# Shaping a minibinder for PknH

A tryptophan stands out on a helix of the target, the mycobacterial serine/threonine-protein kinase PknH, in a site it shares with leucines, arginines and an exposed strand edge. A 79-residue minibinder meets this surface with helices, loops and one strand.

Target sequence: MTRARRLRVAALCAGSVSLTLVAAGCSQPPAPQPAASHLVPDSALNGLLLDPRDIQSVMNGAPLIADPVNSAMDDNRNLLPNLNCLGVWHPGETAIYGAPDTPGAWSSVRRQLLRAPGNDQWRSSVVQSVTSYPTQDAARDFLAQSADRWARCTNHTVNITLNDQRLPRWRSGELDAAPDRLRMPISRTAGTASSSCEHVISLRTNVVIDVLACAPRTTDVSQASEIADRIASHVPTAE

Starting binder: MVDYDDPDEVREYLSKMGRSFEQFGVPESIIDDILEKDSDEDIVEFVKLVKTSDPSSFLSVINDMLEANLSLDIKISID

A model of the two together, with the target as the first chain:
Amino acid sequence: MTRARRLRVAALCAGSVSLTLVAAGCSQPPAPQPAASHLVPDSALNGLLLDPRDIQSVMNGAPLIADPVNSAMDDNRNLLPNLNCLGVWHPGETAIYGAPDTPGAWSSVRRQLLRAPGNDQWRSSVVQSVTSYPTQDAARDFLAQSADRWARCTNHTVNITLNDQRLPRWRSGELDAAPDRLRMPISRTAGTASSSCEHVISLRTNVVIDVLACAPRTTDVSQASEIADRIASHVPTAE
Amino acid sequence: MVDYDDPDEVREYLSKMGRSFEQFGVPESIIDDILEKDSDEDIVEFVKLVKTSDPSSFLSVINDMLEANLSLDIKISID
């Protein structure tokens, strides 16, 4: 939605009267076109992701092994049809990001899972992802919708039972929302074992950065924030 | 090198993969149940799905189990 300004008629001339004298002989200069370099092309997405060594450094040296970068999203709406919570628990769901063939839909995604195959006492994981939209406004709309959804999924627990065995409980915390960033702590509990997770979605131009980081028994859940900030620093600034 | 058409090799591979699924909340005992109860054909299909989907979450793994017709009783609720 364009903001109401005197720009539609008189934005152009200092001595302008905008409404009845459009034919006053004052030519409007062309509106500045956004530079093509402000939008991240799909071909640049893979380069935004952090190297596994940088992820390992953020994760306190956890020996994470990186899966191949994946260019597809998941679709788990049938298992977890609560759309307010699905995107809190899992990055890169088509039920949350939208179908790829609609107007204004996301264009490309690059997602990567990294997992520590350590002993039973230490389990660390990272999902890093970047998703491009055709415009910055489309990416902003996604973040706004996600903020509304995440606000309805604070302090919720997902309970899953498979074959009468209870899976680890996942509990969302409080939402920390800003104009270009969402952050939510998430805890995972399996018997006496626990992990602290952080889920961050942030925005840079037309790119949505979506990071989930989990580590065992930590008191400071800021690792996804740090990963997201480093990914964002790879996006060229407009000049 | 795993021959993904050989059920014995696929079962051994799946047994070794259990720790990877545990990181996302699928207990290793569920993998053990699958190995004990499900047919060679279904297990081979499951492992092929996992290898081609590259799952990033336990929900994606559970979806692959159901698509392969593994014997699962699943209940989900959100408090």
């Amino acid at each position: 939605m364009t903001r109401a300004r005197r720009l539609r008629v008189a934005a152009l001339c200092a001595g302008s009267v905008s409404l009845t004298l459009v034919a006053a002989g004052c030519s409007q200069p062309p509106a500045p076109q956004p530079a093509a370099s402000h939008l991240v092309p799909d071909s640049a997405l893979n380069g935004l992701l952090l190297d596994p060594r940088d992820i390992q450094s953020v994760m306190n040296g956890a020996p994470l092994i990186a899966d191949p970068v994946n260019s597809a999203m998941d679709d788990n709406r049938n298992l977890l049809p609560n759309l307010n919570c699905l995107g809190v628990w899992h990055p890169g769901e088509t039920a949350i990001y939208g179908a790829p063939d609609t107007p204004g839909a996301w264009s490309s995604v690059r997602r990567q899972l990294l997992r520590a195959p350590g002993n039973d006492q230490w389990r660390s994981s990272v999902v890093q992802s970047v998703t491009s939209y055709p415009t910055q406004d489309a990416a902003r709309d996604f973040l706004a919708q996600s903020a509304d959804r995440w606000a309805r999924c604070t302090n919720h627990t997902v309970n899953i039972t498979l074959n009468d065995q209870r899976l680890p409980r996942w509990r969302s915390g409080e939402l920390d929302a800003a104009p270009d960033r969402l952050r939510m702590p998430i805890s995972r509990t399996a018997g006496t074992a626990s992990s602290s997770c952080e889920h961050v979605i942030s925005l840079r131009t037309n790119v949505v950065i979506d990071v989930l980081a989990c580590a065992p028994r930590t008191t400071d859940v800021s690792q996804a924030s740090e990963i997201a900030d480093r990914i964002a620093s790879h996006v060229p600034t407009a000049e | 090198m795993v021959d993904y058409d050989d059920p014995d090799e696929v079962r051994e591979y799946l047994s070794k993969m259990g720790r990877s699924f545990e990181q996302f909340g699928v207990p290793e005992s569920i993998i053990d149940d699958i190995l004990e109860k499900d047919s060679d054909e279904d297990i081979v299909e499951f492992v092929k799905l996992v290898k081609t989907s590259d799952p990033s979450s336990f929900l994606s793994v559970i979806n692959d189990m159901l698509e392969a017709n593994l014997s699962l009783d699943i209940k989900i609720s959100i408090d």

Nothing here is measured in a lab: the structures and the effect of every edit are computer predictions. Each step edits the binder and is compared with the baseline, the best design so far.

## The faces of helices 1 and 4

What does Q23S do in helix 1? Predicted affinity falls sharply. The binder's Q23 rests against the target's R115 and R123, and with serine no reliable complex is predicted. Glutamine's longer reach may matter in this setting, and the starting design remains the baseline.

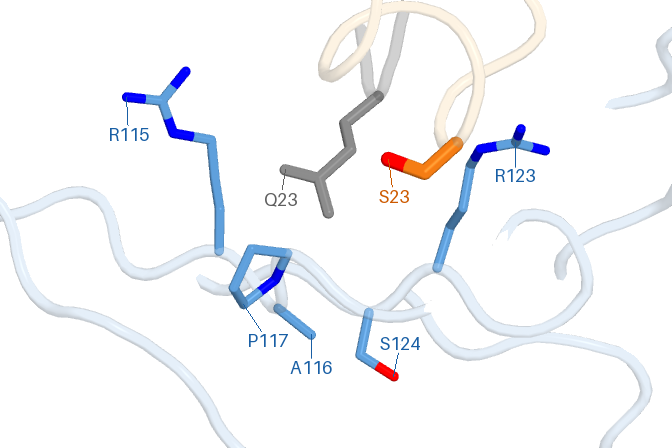
Q23S laid onto the earlier pose, with the old side chain gray, the new one orange and target residues, including R115 and R123, blue. Dashes in these pictures mark polar contacts in a single prediction; some don't hold up in repeat predictions, and the text doesn't count them.

How does F58A fare in helix 4? It brings a large fall in predicted affinity and is discarded. The binder's F58 lies against the target's I160, while the alanine variant cannot be placed with confidence. A methyl group probably covers too little of this nonpolar surface.

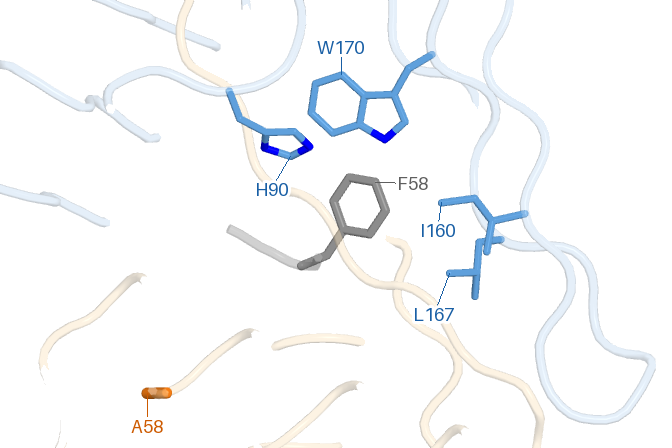
F58A on the earlier pose, with target H90, I160, L167 and W170.

What about L59K and S60N, next along that helix? Predicted affinity falls steeply, so neither is kept. The binder's L59 nestles among target N76, L79 and L80, and its S60 hydrogen-bonds to target D74 and N76. The variant has no dependable pose. Burying a charge among leucines is a plausible cause, though the edits are not separated.

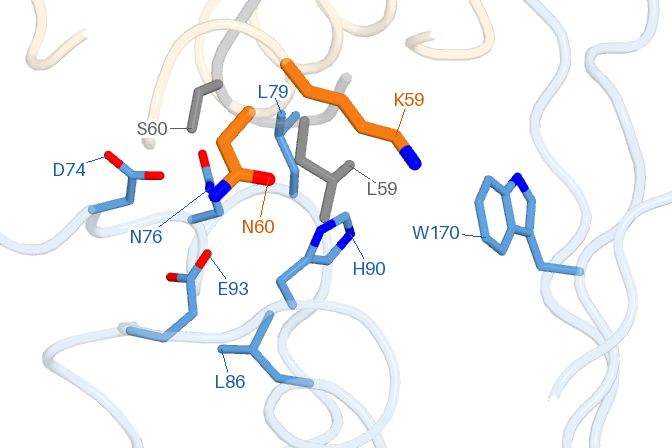
L59K and S60N on the earlier pose, near target D74, N76, L79 and H90.

What follows from R19V in helix 1 with S71T in the loop before the strand? Predicted affinity falls far below the baseline, and both are dropped. The binder's R19 only grazes target N119, as its S71 does target N163. Such faint contacts do not explain why the variant lacks a convincing pose.

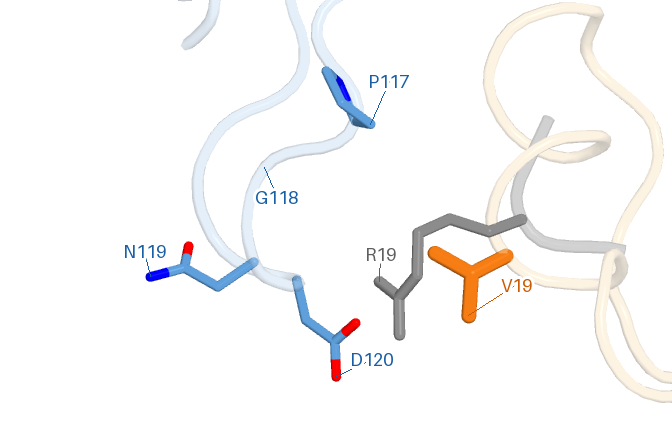
R19V on the earlier pose, beside target P117, G118, N119 and D120.

What does F58P do at the start of helix 4? Predicted affinity rises, making this the baseline. Proline meets the target's W170, where phenylalanine met I160. Nearby, binder L59 gains target W89, and binder I62 takes over I160. The binder's S56 loses its hydrogen bonds to D74 and R111, and its Q23 leaves R115. Proline often suits a helix's first turn, and its ring may seat this helix in a way alanine cannot.

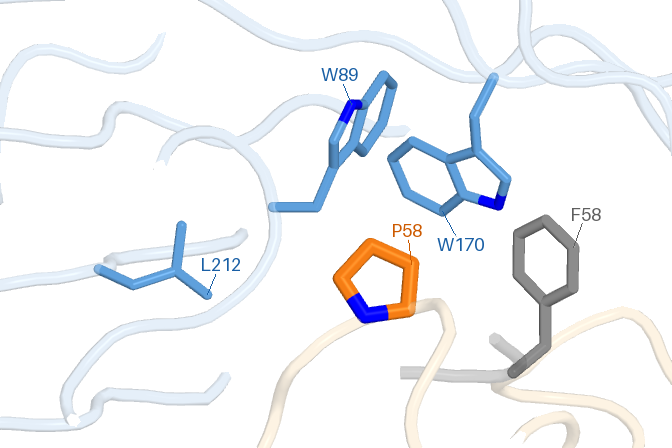
F58P, with the old binder laid onto the new pose, near target W89, W170 and L212.

## The flanking loops and helix 2

What happens when Q23S is paired with D54S, in the loop before helix 4? Predicted affinity rises, and both are carried forward. The binder's Q23, by now against target W122, becomes a serine against R115. Its D54 forms a salt bridge with target R115 but sits near the negative D67, whereas S54 merely brushes N70. Binder S20 also gains a backbone hydrogen bond to R115. Since Q23S alone fares badly in the starting design, relief of charge repulsion or the new setting around P58 may account for the difference.

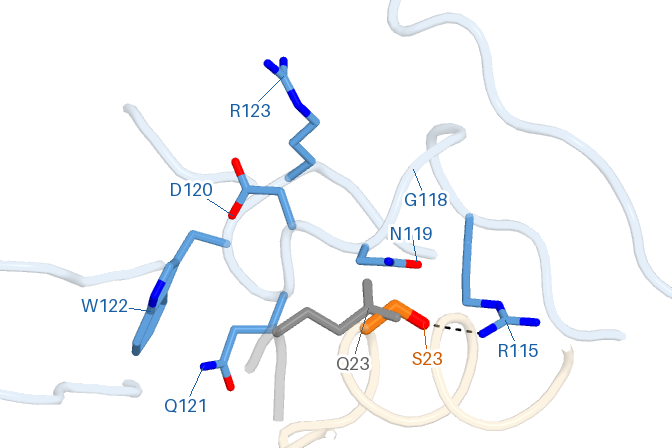
Q23S among target R115, W122 and R123.

How do S56M in that loop and L59N in helix 4 compare? Predicted affinity falls a long way, and the baseline stands. The binder's S56 touches target L113, but methionine finds no lasting partner. Binder N59 hydrogen-bonds to target H90 while giving up leucine's contacts with L80 and W89. A polar group seems a poor trade in this oily patch, although either edit could be responsible.

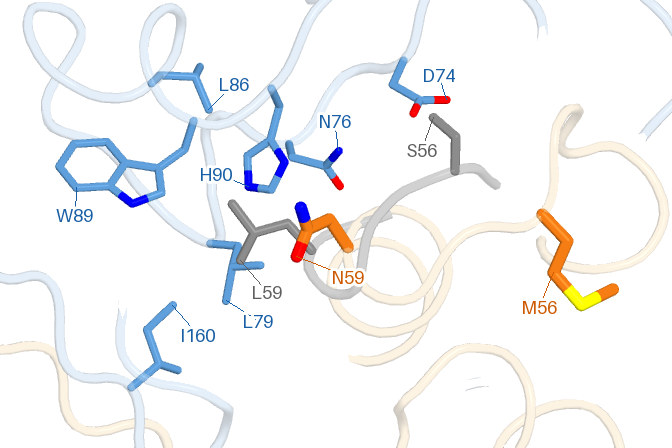
L59N and S56M, with target N76, L79, W89 and H90.

What comes of V10A in helix 1 and S29E in helix 2? Predicted affinity rises, and the pair joins the baseline. Binder position 10 has no consistent target contact before or after. Its S29 hydrogen-bonds to target Q165, which E29 hardly reaches. Elsewhere, binder S23 and F24 gain backbone hydrogen bonds to target R188, while S20 loses its bond to R115. The edited residues' own contacts do not explain the gain.

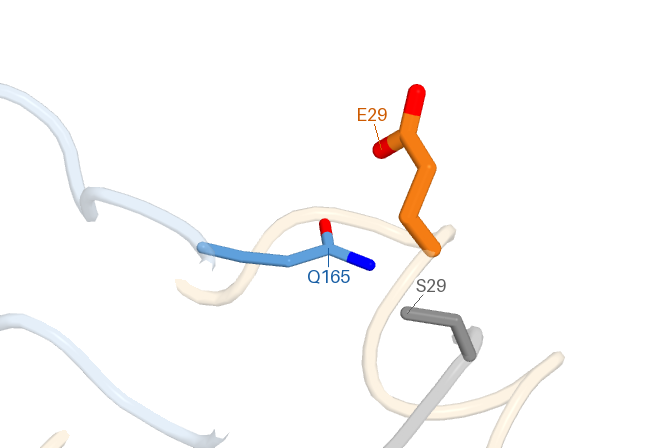
S29E beside target Q165.

What about P58M in helix 4 with D79H at the strand's end? The result is a steep fall in predicted affinity, and neither stays. In the baseline, binder P58 sits against target W89 and L167, while D79 pairs with the backbone of target T157 and hydrogen-bonds to N159. No trustworthy pose emerges for the variant. Losing proline's rigidity or aspartate's hydrogen bond could each contribute.

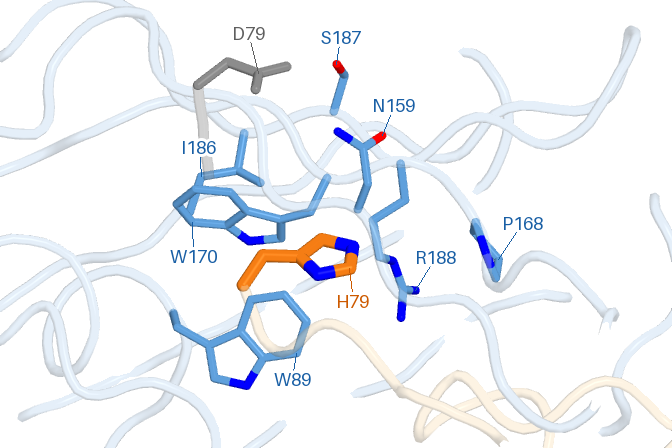
D79H on the earlier pose, with target residues including W89, N159 and W170.

Where do D33Q in helix 2 and D42N in helix 3 lead? Predicted affinity rises, and both are adopted. The binder's D33 only skims target Q165, whereas Q33 hydrogen-bonds to N163, including its backbone. Position 42 makes no regular target contact in either form. Binder M17 also gains a backbone hydrogen bond to target R115. The longer, neutral amide plausibly suits the N163 loop, but removing negative charge at either position may also help.

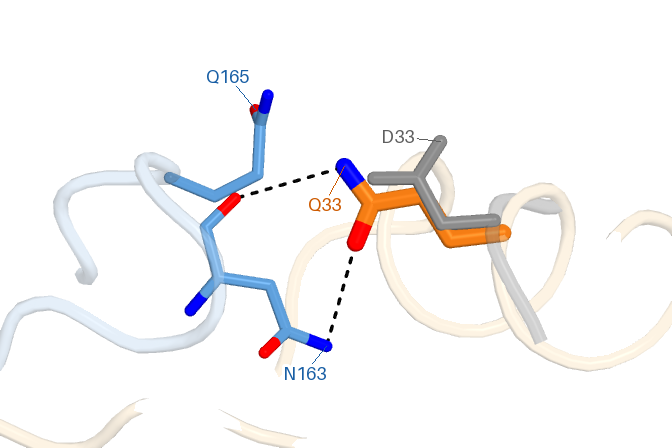
D33Q with target N163 and Q165.

## The nonpolar patch and its rim

What do I30M in helix 2 and L59F in helix 4 do? Predicted affinity falls heavily, leaving the baseline unchanged. Binder M30 keeps isoleucine's contacts with target L162 and Q165 and adds N163. Binder F59 leaves target N76 and reaches H90, V158, I160 and W170. Meanwhile, the binder's M17 and S20 lose hydrogen bonds to target R115. Added bulk may ease helix 1 out of place, so wider contact need not mean a better fit.

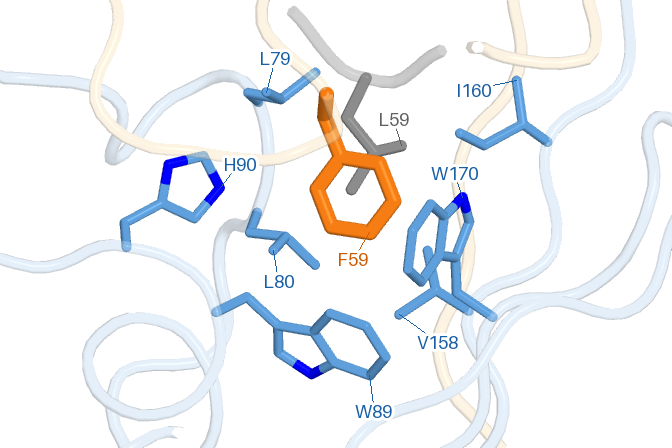
L59F, with the old binder laid onto the new pose, among target L79, W89, I160 and W170.

How about S56R and D73G, in the loops on either side of helix 4? Predicted affinity falls sharply, and both are set aside. The binder's S56 now hydrogen-bonds to target H90, while arginine makes only glancing contact with L113, V127 and L212. Binder G73 keeps aspartate's backbone bonds to target N163 and removes a like charge near D164. The binder shifts, and helix 1 loses bonds to R115. Arginine may be too large here, though glycine could also loosen the other loop.

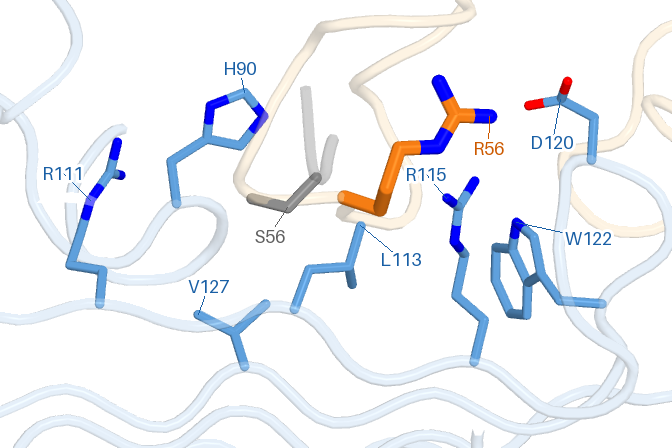
S56R near target H90, R111, L113 and V127.

What does S60K do by itself in helix 4? Predicted affinity falls, so serine stays. The binder's S60 hydrogen-bonds to target D74 and N76, whereas lysine simply leans on D74. A small, well-placed hydroxyl appears to be worth more here than an opposite charge.

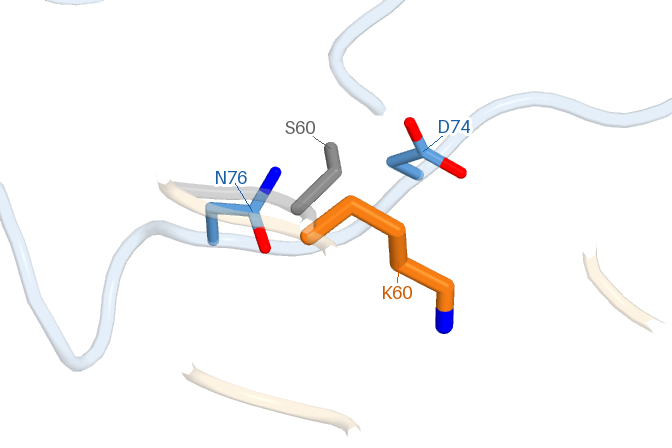
S60K beside target D74 and N76.

What follows from E22A in helix 1 and I78F in the strand? There is a fall in predicted affinity, and neither is retained. Binder A22 touches target N119 but loses glutamate's salt bridge to R123, along with its unfavorable closeness to D120. Binder F78 keeps target H156 and V158 while trading N82 and C85 for L80. The missing salt bridge, the altered fit or both may be to blame.

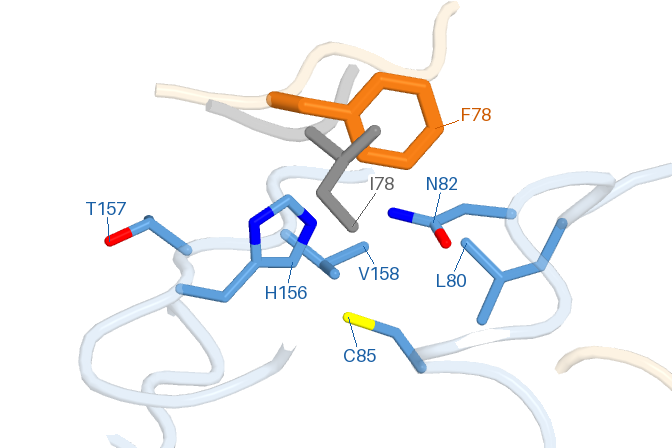
I78F among target L80, N82, C85, H156 and V158.

How do F24V in helix 1 and I62V in helix 4 fare? Predicted affinity falls, and the baseline holds. Both valines keep their predecessors' target partners: L113 and R188 for position 24, L79 and L162 for position 62. Elsewhere, binder M65 loses target L162, and binder I78 loses C85. Smaller side chains may fill the same spaces less snugly.

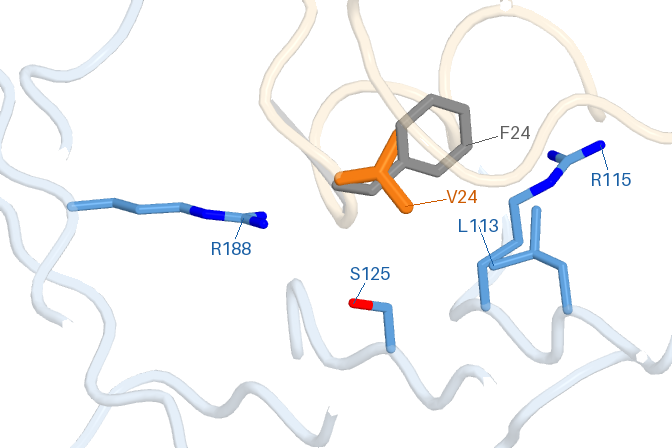
F24V with target L113, R115, S125 and R188.

## The whole interface

The best design carries V10A, Q23S, S29E, D33Q, D42N, D54S and F58P, and its predicted affinity is far above that of the start.

Final binder: MVDYDDPDEAREYLSKMGRSFESFGVPEEIIDQILEKDSDENIVEFVKLVKTSSPSSPLSVINDMLEANLSLDIKISID

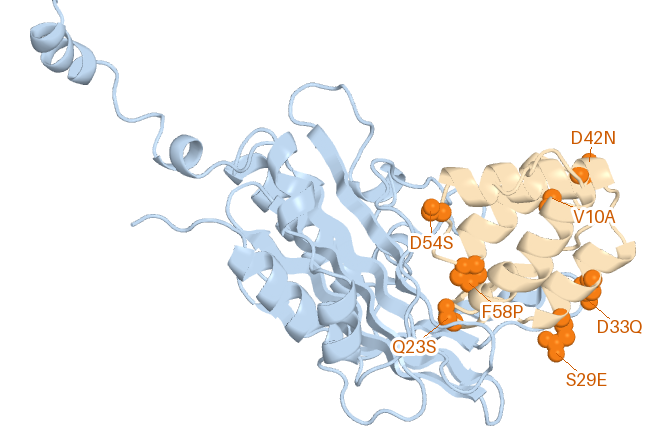
The final complex, with the target pale blue, the binder pale orange and side chains that differ from the start as orange spheres.

What does PknH want from a binder? The predictions favor a closely fitted nonpolar center on helix 4: proline at 58 against target W89 and L167, leucine at 59 against L79, L80 and W89, and isoleucine at 62 against L79 and L162. Only the proline's benefit is isolated by a single edit. Alongside, the binder's strand pairs with the backbone of target T157, N159 and T161, with isoleucine at binder position 78.

At the rim, they favor serines at binder positions 56 and 60, bonding to target H90 and to D74 and N76 respectively. Paired edits also point to glutamine at 33 for target N163, glutamate at 22 for R123, phenylalanine at 24 for L113 and a neutral residue at 54.

The predictions argue against alanine at 58 and lysine at 60. Less certainly, since these edits come in pairs, they disfavor polar or aromatic replacements at 59, long side chains at 56, and trimming 24 and 62 together.